Near the end of this target's chain lies a phenylalanine that a nanobody can cover from several directions at once, with its first loop, its third loop and the framework beside them. The target is RING finger and CHY zinc finger domain-containing protein 1-like, and the sequence shown may be only one domain of it.

Target sequence: MGVDYYNVLKVDRNATDDDLKRAYRKLAMKWHPDKNPNNKKEAEANFKQISEAYEASLPFSLFLFDR

Starting nanobody: EVQLVESGGGLVQPGGSLRLSCAASDYSSNIGRMGWYRQAPGKGREFVAAIPLYVKARYADSVKGRFTISRDNSKNTVYLQMNSLRAEDTAVYYCAATTIFNEDDVYWGQGTQVTVSS

Here is the predicted structure of the unmutated complex.
């Protein structure tokens, strides 16, 4: 699937894992449904999109909790 | 602070099944990835399975095809369906989670004992 997660997360194609994490954190704070009580439907859609992009961008190590 | 509460452990015969549950007790927290680790006596903690918010779950090779992780995001609850259990699956099973806004902090449950014995 051709989701361009660099474009969705608004980062350079040379972004590091830390850059991706920081970009995701910023966008998640903006679009989280709890932060958008008067626009939940749009916020949920945007939050889903940025979360999917972020989760797709990281290697299997994202699934490990003991780094 | 996120608190995770596991349930569903117990004693089961080889070939049997158990379903574990883990709920975040504080819905004000924004839970990100959730997963399961296990620790057998005298061994280190071992990855079992994890499931992020939207993309596919991942599993340790030793449990693929037998265990299924799932989640209900409306309840901040993760489940582990364990089928075809074997003696080597005997362990304390720990739920783990991160928050969306701070993925470097990992929260752990207290653990639930699973014992597979005839």
């Amino acid at each position: 699937m051709g989701v361009d997660y660099y474009n969705v997360l608004k980062v350079d194609r040379n972004a590091t894992d830390d850059d991706l994490k920081r970009a995701y954190r910023k966008l998640a704070m903006k679009w989280h449904p709890d932060k958008n009580p008067n626009n939940k439907k749009e916020a949920e859609a945007n939050f889903k999109q940025i979360s999917e992009a972020y989760e797709a961008s990281l290697p299997f190590s994202l699934f490990l909790f003991d780094r | 602070e996120v608190q995770l509460v596991e349930s569903g452990g117990g004693l089961v015969q080889p070939g049997g099944s158990l379903r574990l549950s883990c709920a975040a007790s504080d819905y004000s927290s924004n839970i990100g990835r959730m997963g399961w680790y296990r620790q057998a006596p005298g061994k280190g903690r071992e990855f079992v399975a994890a499931i992020p918010l939207y993309v596919k779950a991942r599993y340790a090779d030793s449990v693929k095809g037998r265990f299924t992780i799932s989640r209900d995001n409306s309840k901040n609850t993760v489940y582990l369906q364990m089928n075809s259990l074997r003696a080597e699956d005997t362990a304390v099973y720990y739920c783990a989670a991160t928050t969306i806004f701070n993925e470097d902090d990992v929260y752990w449950g207290q653990g639930t004992q699973v014992t597979v014995s005839s």

Numbers simply count along each chain as shown, not by an antibody scheme. All the structures here are computer predictions, and each verdict on binding is read from the score of a modelled interface, not from a measurement.

That phenylalanine is F65. In the starting model, the binder's R33, Y37, A50, A96, T98, V106 and W108 all lean on it, and F63 and L62 extend the greasy patch. A helix nearby offers something different: the target's K48, S51, E52 and E55, which face the binder's second loop (CDR2). The third loop (CDR3) reaches further, placing F101 among the target's A28, M29 and H32, and D104 in a salt bridge with K21. Some numbers occur in both chains, so watch whose residue is meant.

## Y54D

The binder's Y54, in CDR2, lies against the target's K48, S51 and E52, and its backbone hydrogen-bonds to E55. What happens if this tyrosine becomes an aspartate?

The design is far inferior by the score, so the working design stays as it was. The model finds no dependable position for D54, so no new contacts can be read. A likely reason is size: aspartate is too small to replace the broad surface of the ring.

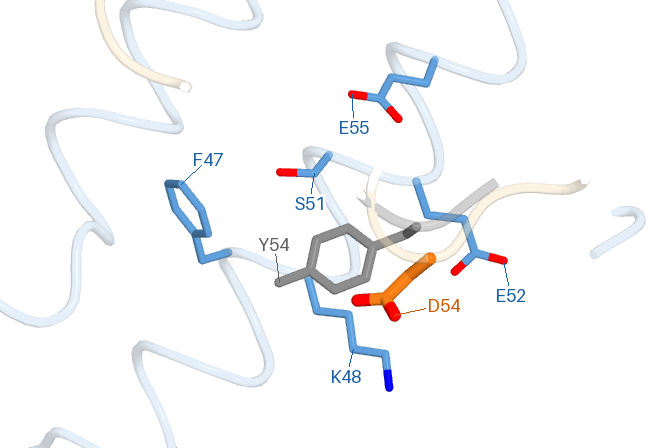
This close-up shows Y54D beside the target's F47, K48, S51, E52 and E55, with the old side chain gray, the new one orange and the target's residues blue. Each close-up shows one of several predicted models, with close polar atoms joined by dashes; some don't hold up in repeat predictions, and the text doesn't count them.

## Y54S and R58L

Suppose the same tyrosine becomes serine while R58, also in CDR2, becomes leucine. R58 rests on the target's F60 and F63. How does the pair compare with the working design?

The modelled interaction gets much weaker, and neither change is kept. Neither new side chain settles reliably in the model. Serine, like aspartate, lacks the tyrosine's bulk, which may contribute, but this design cannot divide the blame between the two positions.

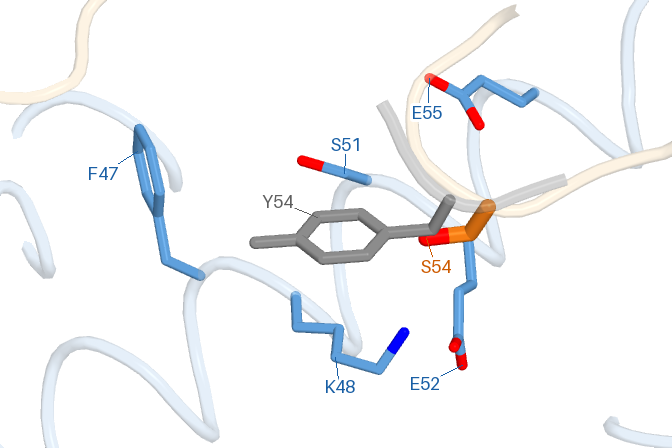
Y54S is shown in close-up with the target's F47, K48, S51, E52 and E55.

## P52K and V55I

Two more CDR2 residues sit by the target's E55. P52 touches E55 and F63, while V55 packs on E55 and hydrogen-bonds to it through its backbone. Would a lysine at 52 and an isoleucine at 55 serve better?

Together they are computed to be unfavorable, and the working design is unchanged. Neither replacement has a trustworthy placement. A lysine might be expected to suit the acidic E55, yet any such attraction does not rescue the pair. The contacts do not show which change does the harm.

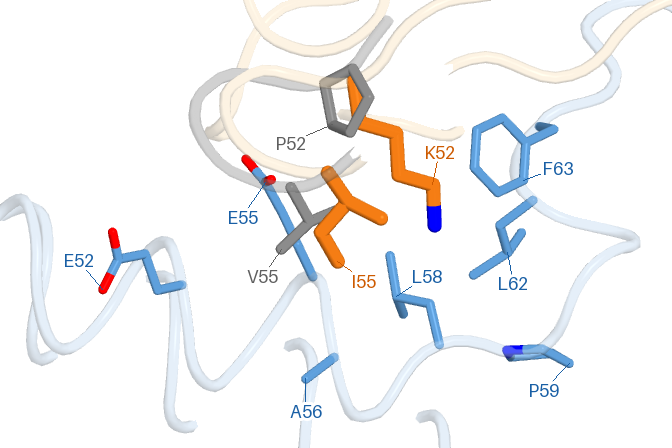
P52K and V55I appear in close-up with the target's E52, E55, A56, L58, P59, L62 and F63.

## R33H and G35M

In the first loop (CDR1), R33 packs on the target's L62 and F65, and its side chain hydrogen-bonds to the backbone of L62. G35 comes only marginally close to F65. What do R33H and G35M do together?

By the score, this design is level with the working design, which therefore stays. H33 now packs on L58 and F63, and M35 also meets F63. Elsewhere, R58 gains hydrogen bonds to the backbones of E55 and L58, while Y37 gives up its packing on D66. The likely reading is a trade: histidine and methionine still offer surface to the greasy patch, but the old contacts are partly lost.

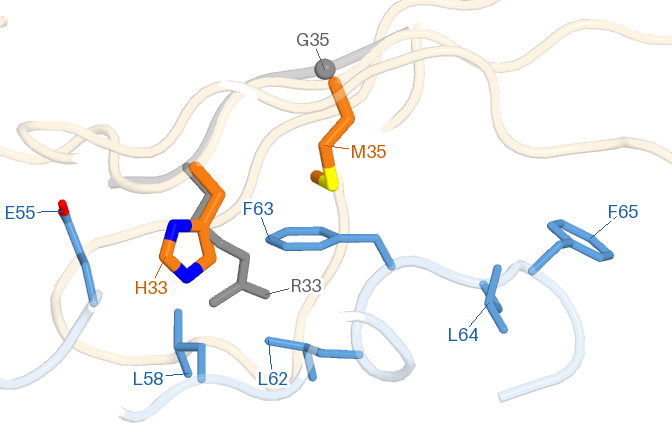
The close-up shows R33H and G35M with the target's E55, L58, L62, F63, L64 and F65.

## G35S and F101I

Now G35 becomes serine instead, and F101 in CDR3 becomes isoleucine. F101 packs on the target's A28, M29 and H32, with a backbone hydrogen bond to R25. Does isoleucine fill that place as well as phenylalanine?

The design as a whole is inferior by the score, and both changes are dropped. No firm pose emerges for either residue. Isoleucine is greasy but smaller than phenylalanine and has no ring, which may matter here, though G35S could also play a part.

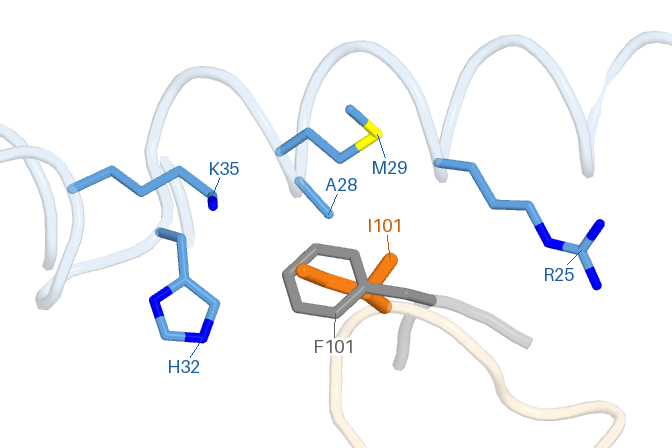
F101I is drawn in close-up with the target's R25, A28, M29, H32 and K35.

## Y54A, I100L and E103T

Three changes come together here. The binder's Y54 covers the helix as before; I100 packs on the target's Y24 and F47; E103 packs on the target's Y54 and hydrogen-bonds to it. What is the effect of alanine, leucine and threonine in their places?

The modelled interaction gets weaker, and the working design carries on without them. None of the three new side chains is placed with confidence. Alanine removes most of the tyrosine's surface, a plausible contributor, but the three effects cannot be told apart.

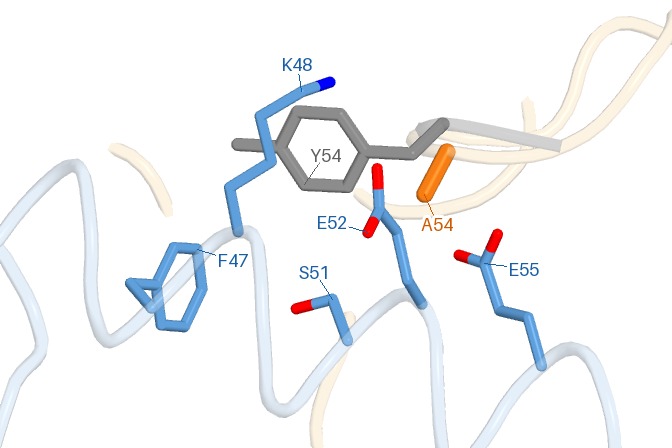
This view centers on Y54A and the target's F47, K48, S51, E52 and E55.

## L53Q

L53, in CDR2, packs on the target's F47 while its backbone hydrogen-bonds to E55. What does a polar glutamine do in its place?

There is no real difference by the score, and leucine is retained. Q53 keeps both of those contacts and adds a hydrogen bond to the target's Y24. Nearby, S29 gains a hydrogen bond to D34, and the binder's Y54 now touches E55. The new polar contacts may simply offset the loss of leucine's greasy surface.

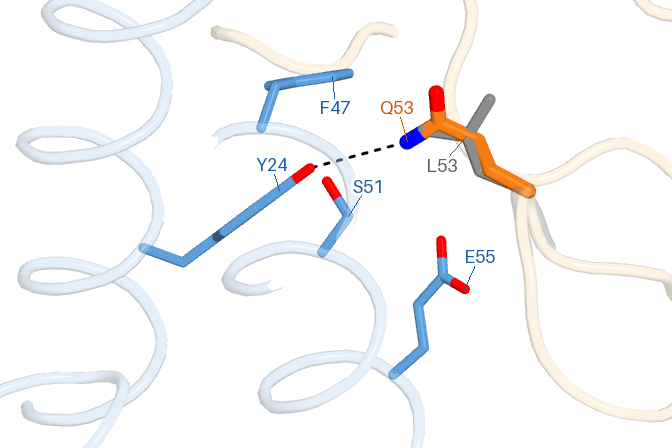
L53Q is seen in close-up with the target's Y24, F47, S51 and E55.

## V55T

Return to V55, which packs on the target's E55 and bonds to it through its backbone. Threonine is about the same size but carries a hydroxyl. Does that matter?

This design is superior by the score, so V55T joins the working design. T55 keeps the backbone hydrogen bond, adds one from its side chain to E55, and also packs on E52. A50 loses its contact with F63 along the way. The probable reason is polarity: the hydroxyl can hydrogen-bond with the acidic E55, and valine's side chain cannot.

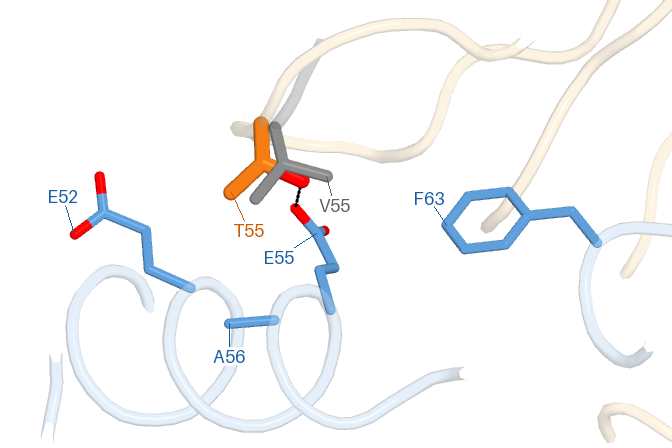
V55T is shown in close-up with the target's E52, E55, A56 and F63.

## T98V

T98, in CDR3, packs on the target's F65. Valine has nearly the same shape but no hydroxyl. Is the greasier side chain a better partner for the ring?

The score barely distinguishes the two, and the working design keeps T98. V98 packs on F65 just as threonine does. R58 gains a hydrogen bond to the backbone of E55, and W108 touches D66, without a clear computed benefit. Similar size probably explains the similar result.

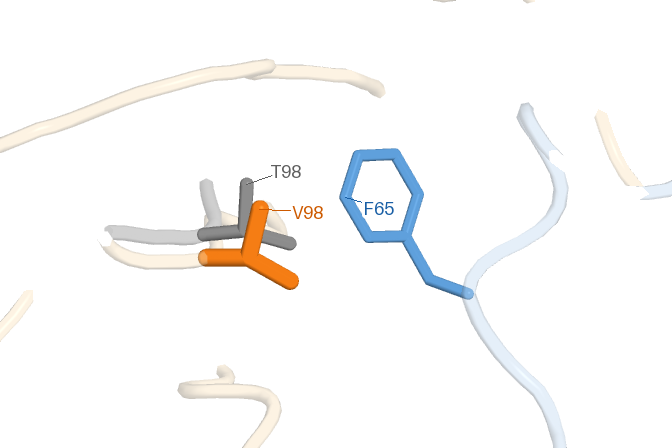
The close-up shows T98V and the target's F65.

## D105N

D105 sits late in CDR3, only marginally in reach of the target's R67. What follows from replacing its negative charge with a neutral amide?

The modelled interaction is about as strong as before, and D105 stays. N105 makes no lasting contact with the target. Since the aspartate was hardly engaged with R67 to begin with, there was probably little charge attraction to lose.

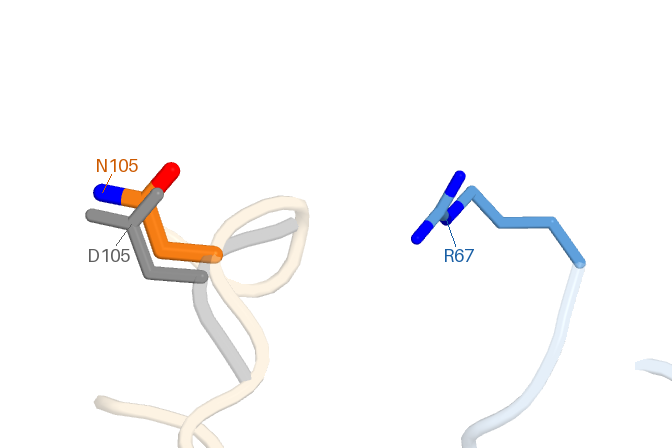
D105N is drawn in close-up with the target's R67.

## R33G, L53G and Y54K

With T55 in place, R33 packs on the target's F63 and F65, L53 on F47, and the binder's Y54 on F47, K48, S51 and E52. The backbones of L53 and Y54 both hydrogen-bond to E55. What if the first two become glycine and the tyrosine becomes lysine?

The combination is computed to be strongly unfavorable, and none of it is kept. The model gives no reliable pose at any of the three positions. Two side chains vanish and an aromatic ring is lost, so a loss of contact surface is the likely theme, but this design alone cannot apportion it.

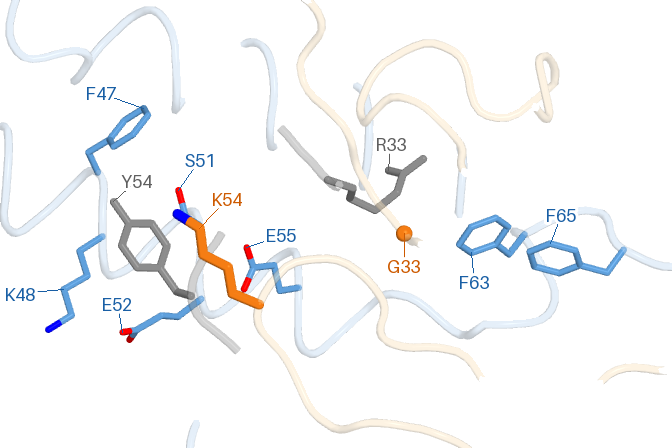
R33G and Y54K are shown in close-up with the target's F47, K48, S51, E52, E55, F63 and F65.

## R33G

Take only the first of those changes. R33 packs on the target's F63 and F65; glycine has no side chain to do so. How much does that one position weigh?

On its own, R33G is far inferior by the score, and R33 remains. G33 has no settled position in the model. The simplest inference is that the greasy patch loses the cover of a long side chain. Histidine, which came out level alongside G35M, still had a ring to lay there.

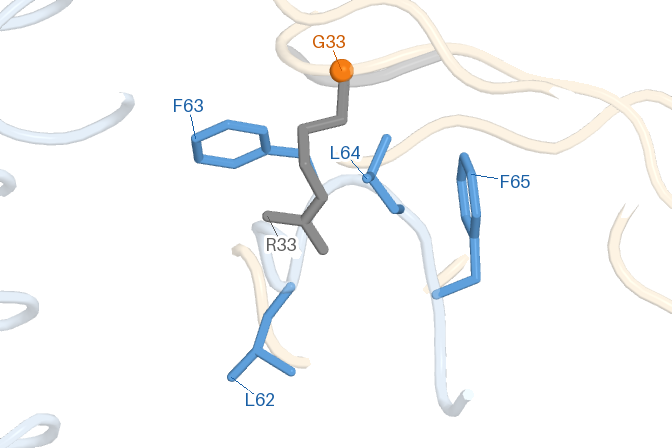
R33G appears in close-up with the target's L62, F63, L64 and F65.

## G32Q and E103P

G32, in CDR1, makes no steady contact with the target. E103, in CDR3, packs on the target's Y54 and hydrogen-bonds to it. What do a glutamine at 32 and a proline at 103 bring?

The modelled interaction gets stronger, and both changes enter the working design. Q32 hydrogen-bonds to the target's Y24 and E55 and packs on Y24, while P103 packs on K21 and R25. R33 shifts from F65 to L58 and L62, and Y37 loses its contacts with D66. Glutamine's added polar reach is a plausible source of gain, but the share owed to each change is unknown.

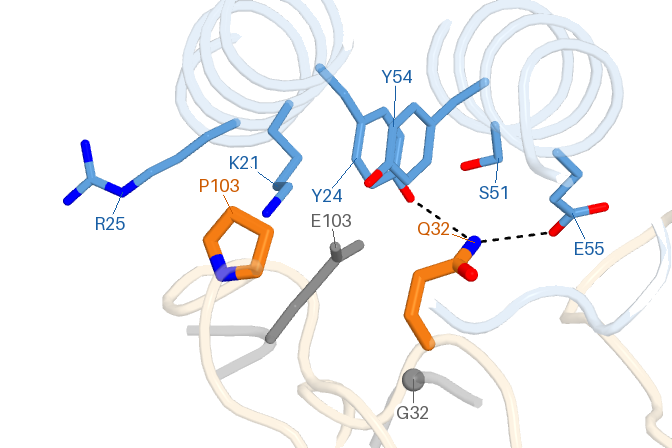
G32Q and E103P are seen in close-up with the target's K21, Y24, R25, S51, Y54 and E55.

## F101Q

F101 now packs on the target's A28, M29, H32 and K35, and its backbone still hydrogen-bonds to R25. Can glutamine, long but polar, take over?

This single change is far inferior by the score, so F101 is kept. Q101 touches only M29, and the backbone bond to R25 is gone. Glutamine probably cannot replace the greasy, aromatic surface that phenylalanine spreads over these neighbors.

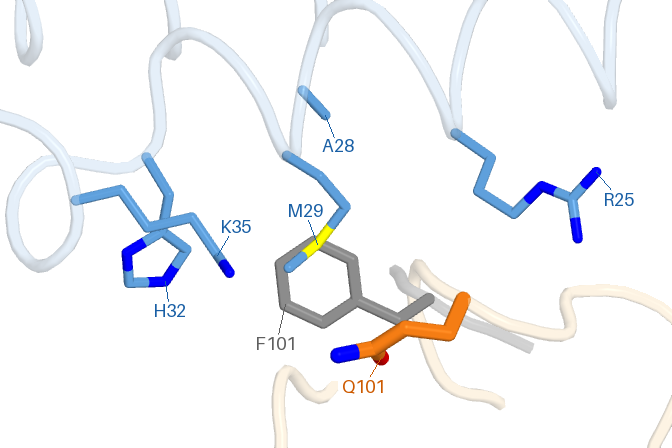
F101Q is shown in close-up with the target's R25, A28, M29, H32 and K35.

## Y54F and V106P

Phenylalanine keeps the ring of the binder's Y54 and drops only its hydroxyl. It arrives with V106P in CDR3, where V106 packs on the target's F63. Where does this pair land?

Far below the working design by the score, and neither change is adopted. F54 retains every listed contact of the tyrosine, with F47, K48, S51, E52 and E55. P106 has no steady contact, and R33 loses its hydrogen bond to the backbone of L62. The contacts cast more suspicion on losing valine's greasy touch, but the pair is never separated.

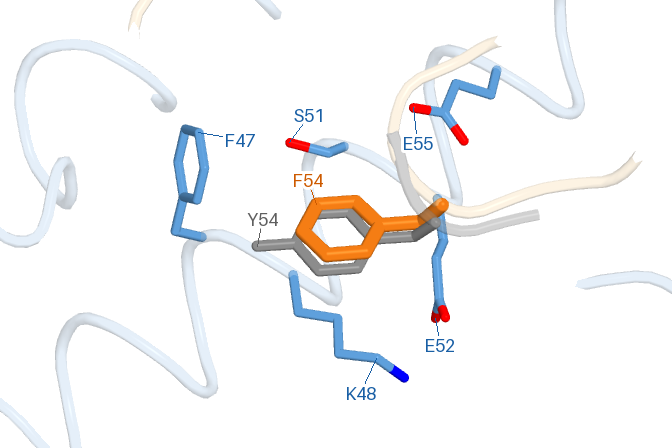
Y54F is drawn in close-up with the target's F47, K48, S51, E52 and E55.

## T98V, T99L and N102D

T98V returns with two CDR3 companions. T98 now packs on the target's F63, while T99 and N102 have no steady contact with the target. What do valine, leucine and aspartate do as a set?

The set is far superior by the score, and all three changes are carried forward. V98 packs on F63 as threonine did, and L99 and D102 still touch nothing steadily. Y37 regains its hydrogen bond and packing with D66, and V106 adds F65; against that, Q32 loses its bond to Y24, and R33 and A50 leave F63. These contacts do not fully explain so large a gain, and it cannot be assigned to one change.

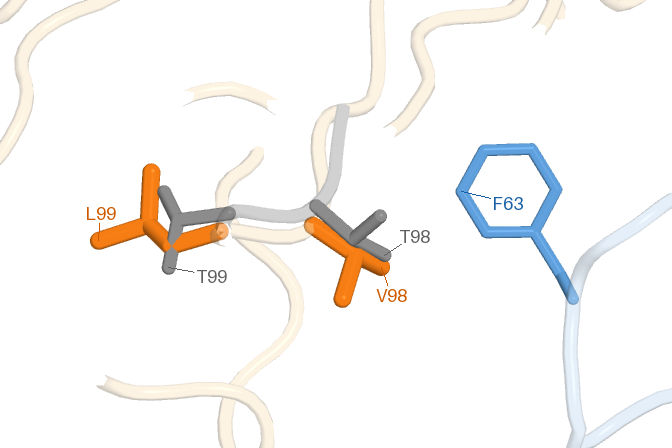
The close-up shows T98V and T99L with the target's F63.

## What this target wants from a binder

The last working design is the best overall, and far superior to the start by the score. It carries G32Q, V55T, T98V, T99L, N102D and E103P.

Final nanobody: EVQLVESGGGLVQPGGSLRLSCAASDYSSNIQRMGWYRQAPGKGREFVAAIPLYTKARYADSVKGRFTISRDNSKNTVYLQMNSLRAEDTAVYYCAAVLIFDPDDVYWGQGTQVTVSS

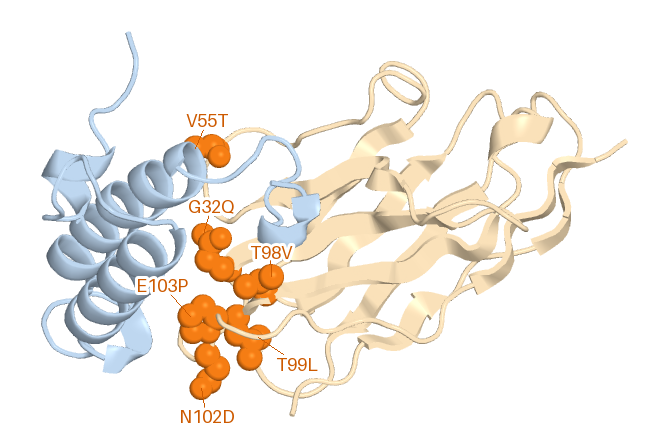
The whole final complex is shown with the target pale blue, the binder pale orange and the side chains that differ from the start as orange spheres.

The predictions favor a broad aromatic at binder position 54, against the target's K48, S51 and E52. Aspartate alone is strongly unfavorable there, and serine, alanine and lysine all appear in designs that lose. Whether the tyrosine's hydroxyl matters stays open, because Y54F came with V106P.

Position 101 also favors a large aromatic, to cover A28, M29, H32 and K35. Glutamine alone fails badly by the score, and isoleucine sits in an inferior design with G35S.

Position 33 needs a side chain that can cover the patch around L62 and F63. Arginine does so, histidine came out level together with G35M, and glycine is best avoided.

Beside E55, position 55 favors a small side chain that can hydrogen-bond, as threonine does. Isoleucine belonged to a losing pair, so its own effect is uncertain. Q32 and P103 are favored together, with their separate worth unknown.

Other places look more forgiving. Leucine and glutamine score alike at 53, as do aspartate and asparagine at 105. Threonine and valine were level at 98 when swapped alone, so the large gain with L99 and D102 should be credited to the set. Proline at 106 is a risk, though not one tested by itself.

In short, the predictions favor keeping wide, greasy cover over the target's phenylalanines and the F101 site, offering E55 a hydrogen bond, and avoiding small or polar replacements where a large side chain carries the contact.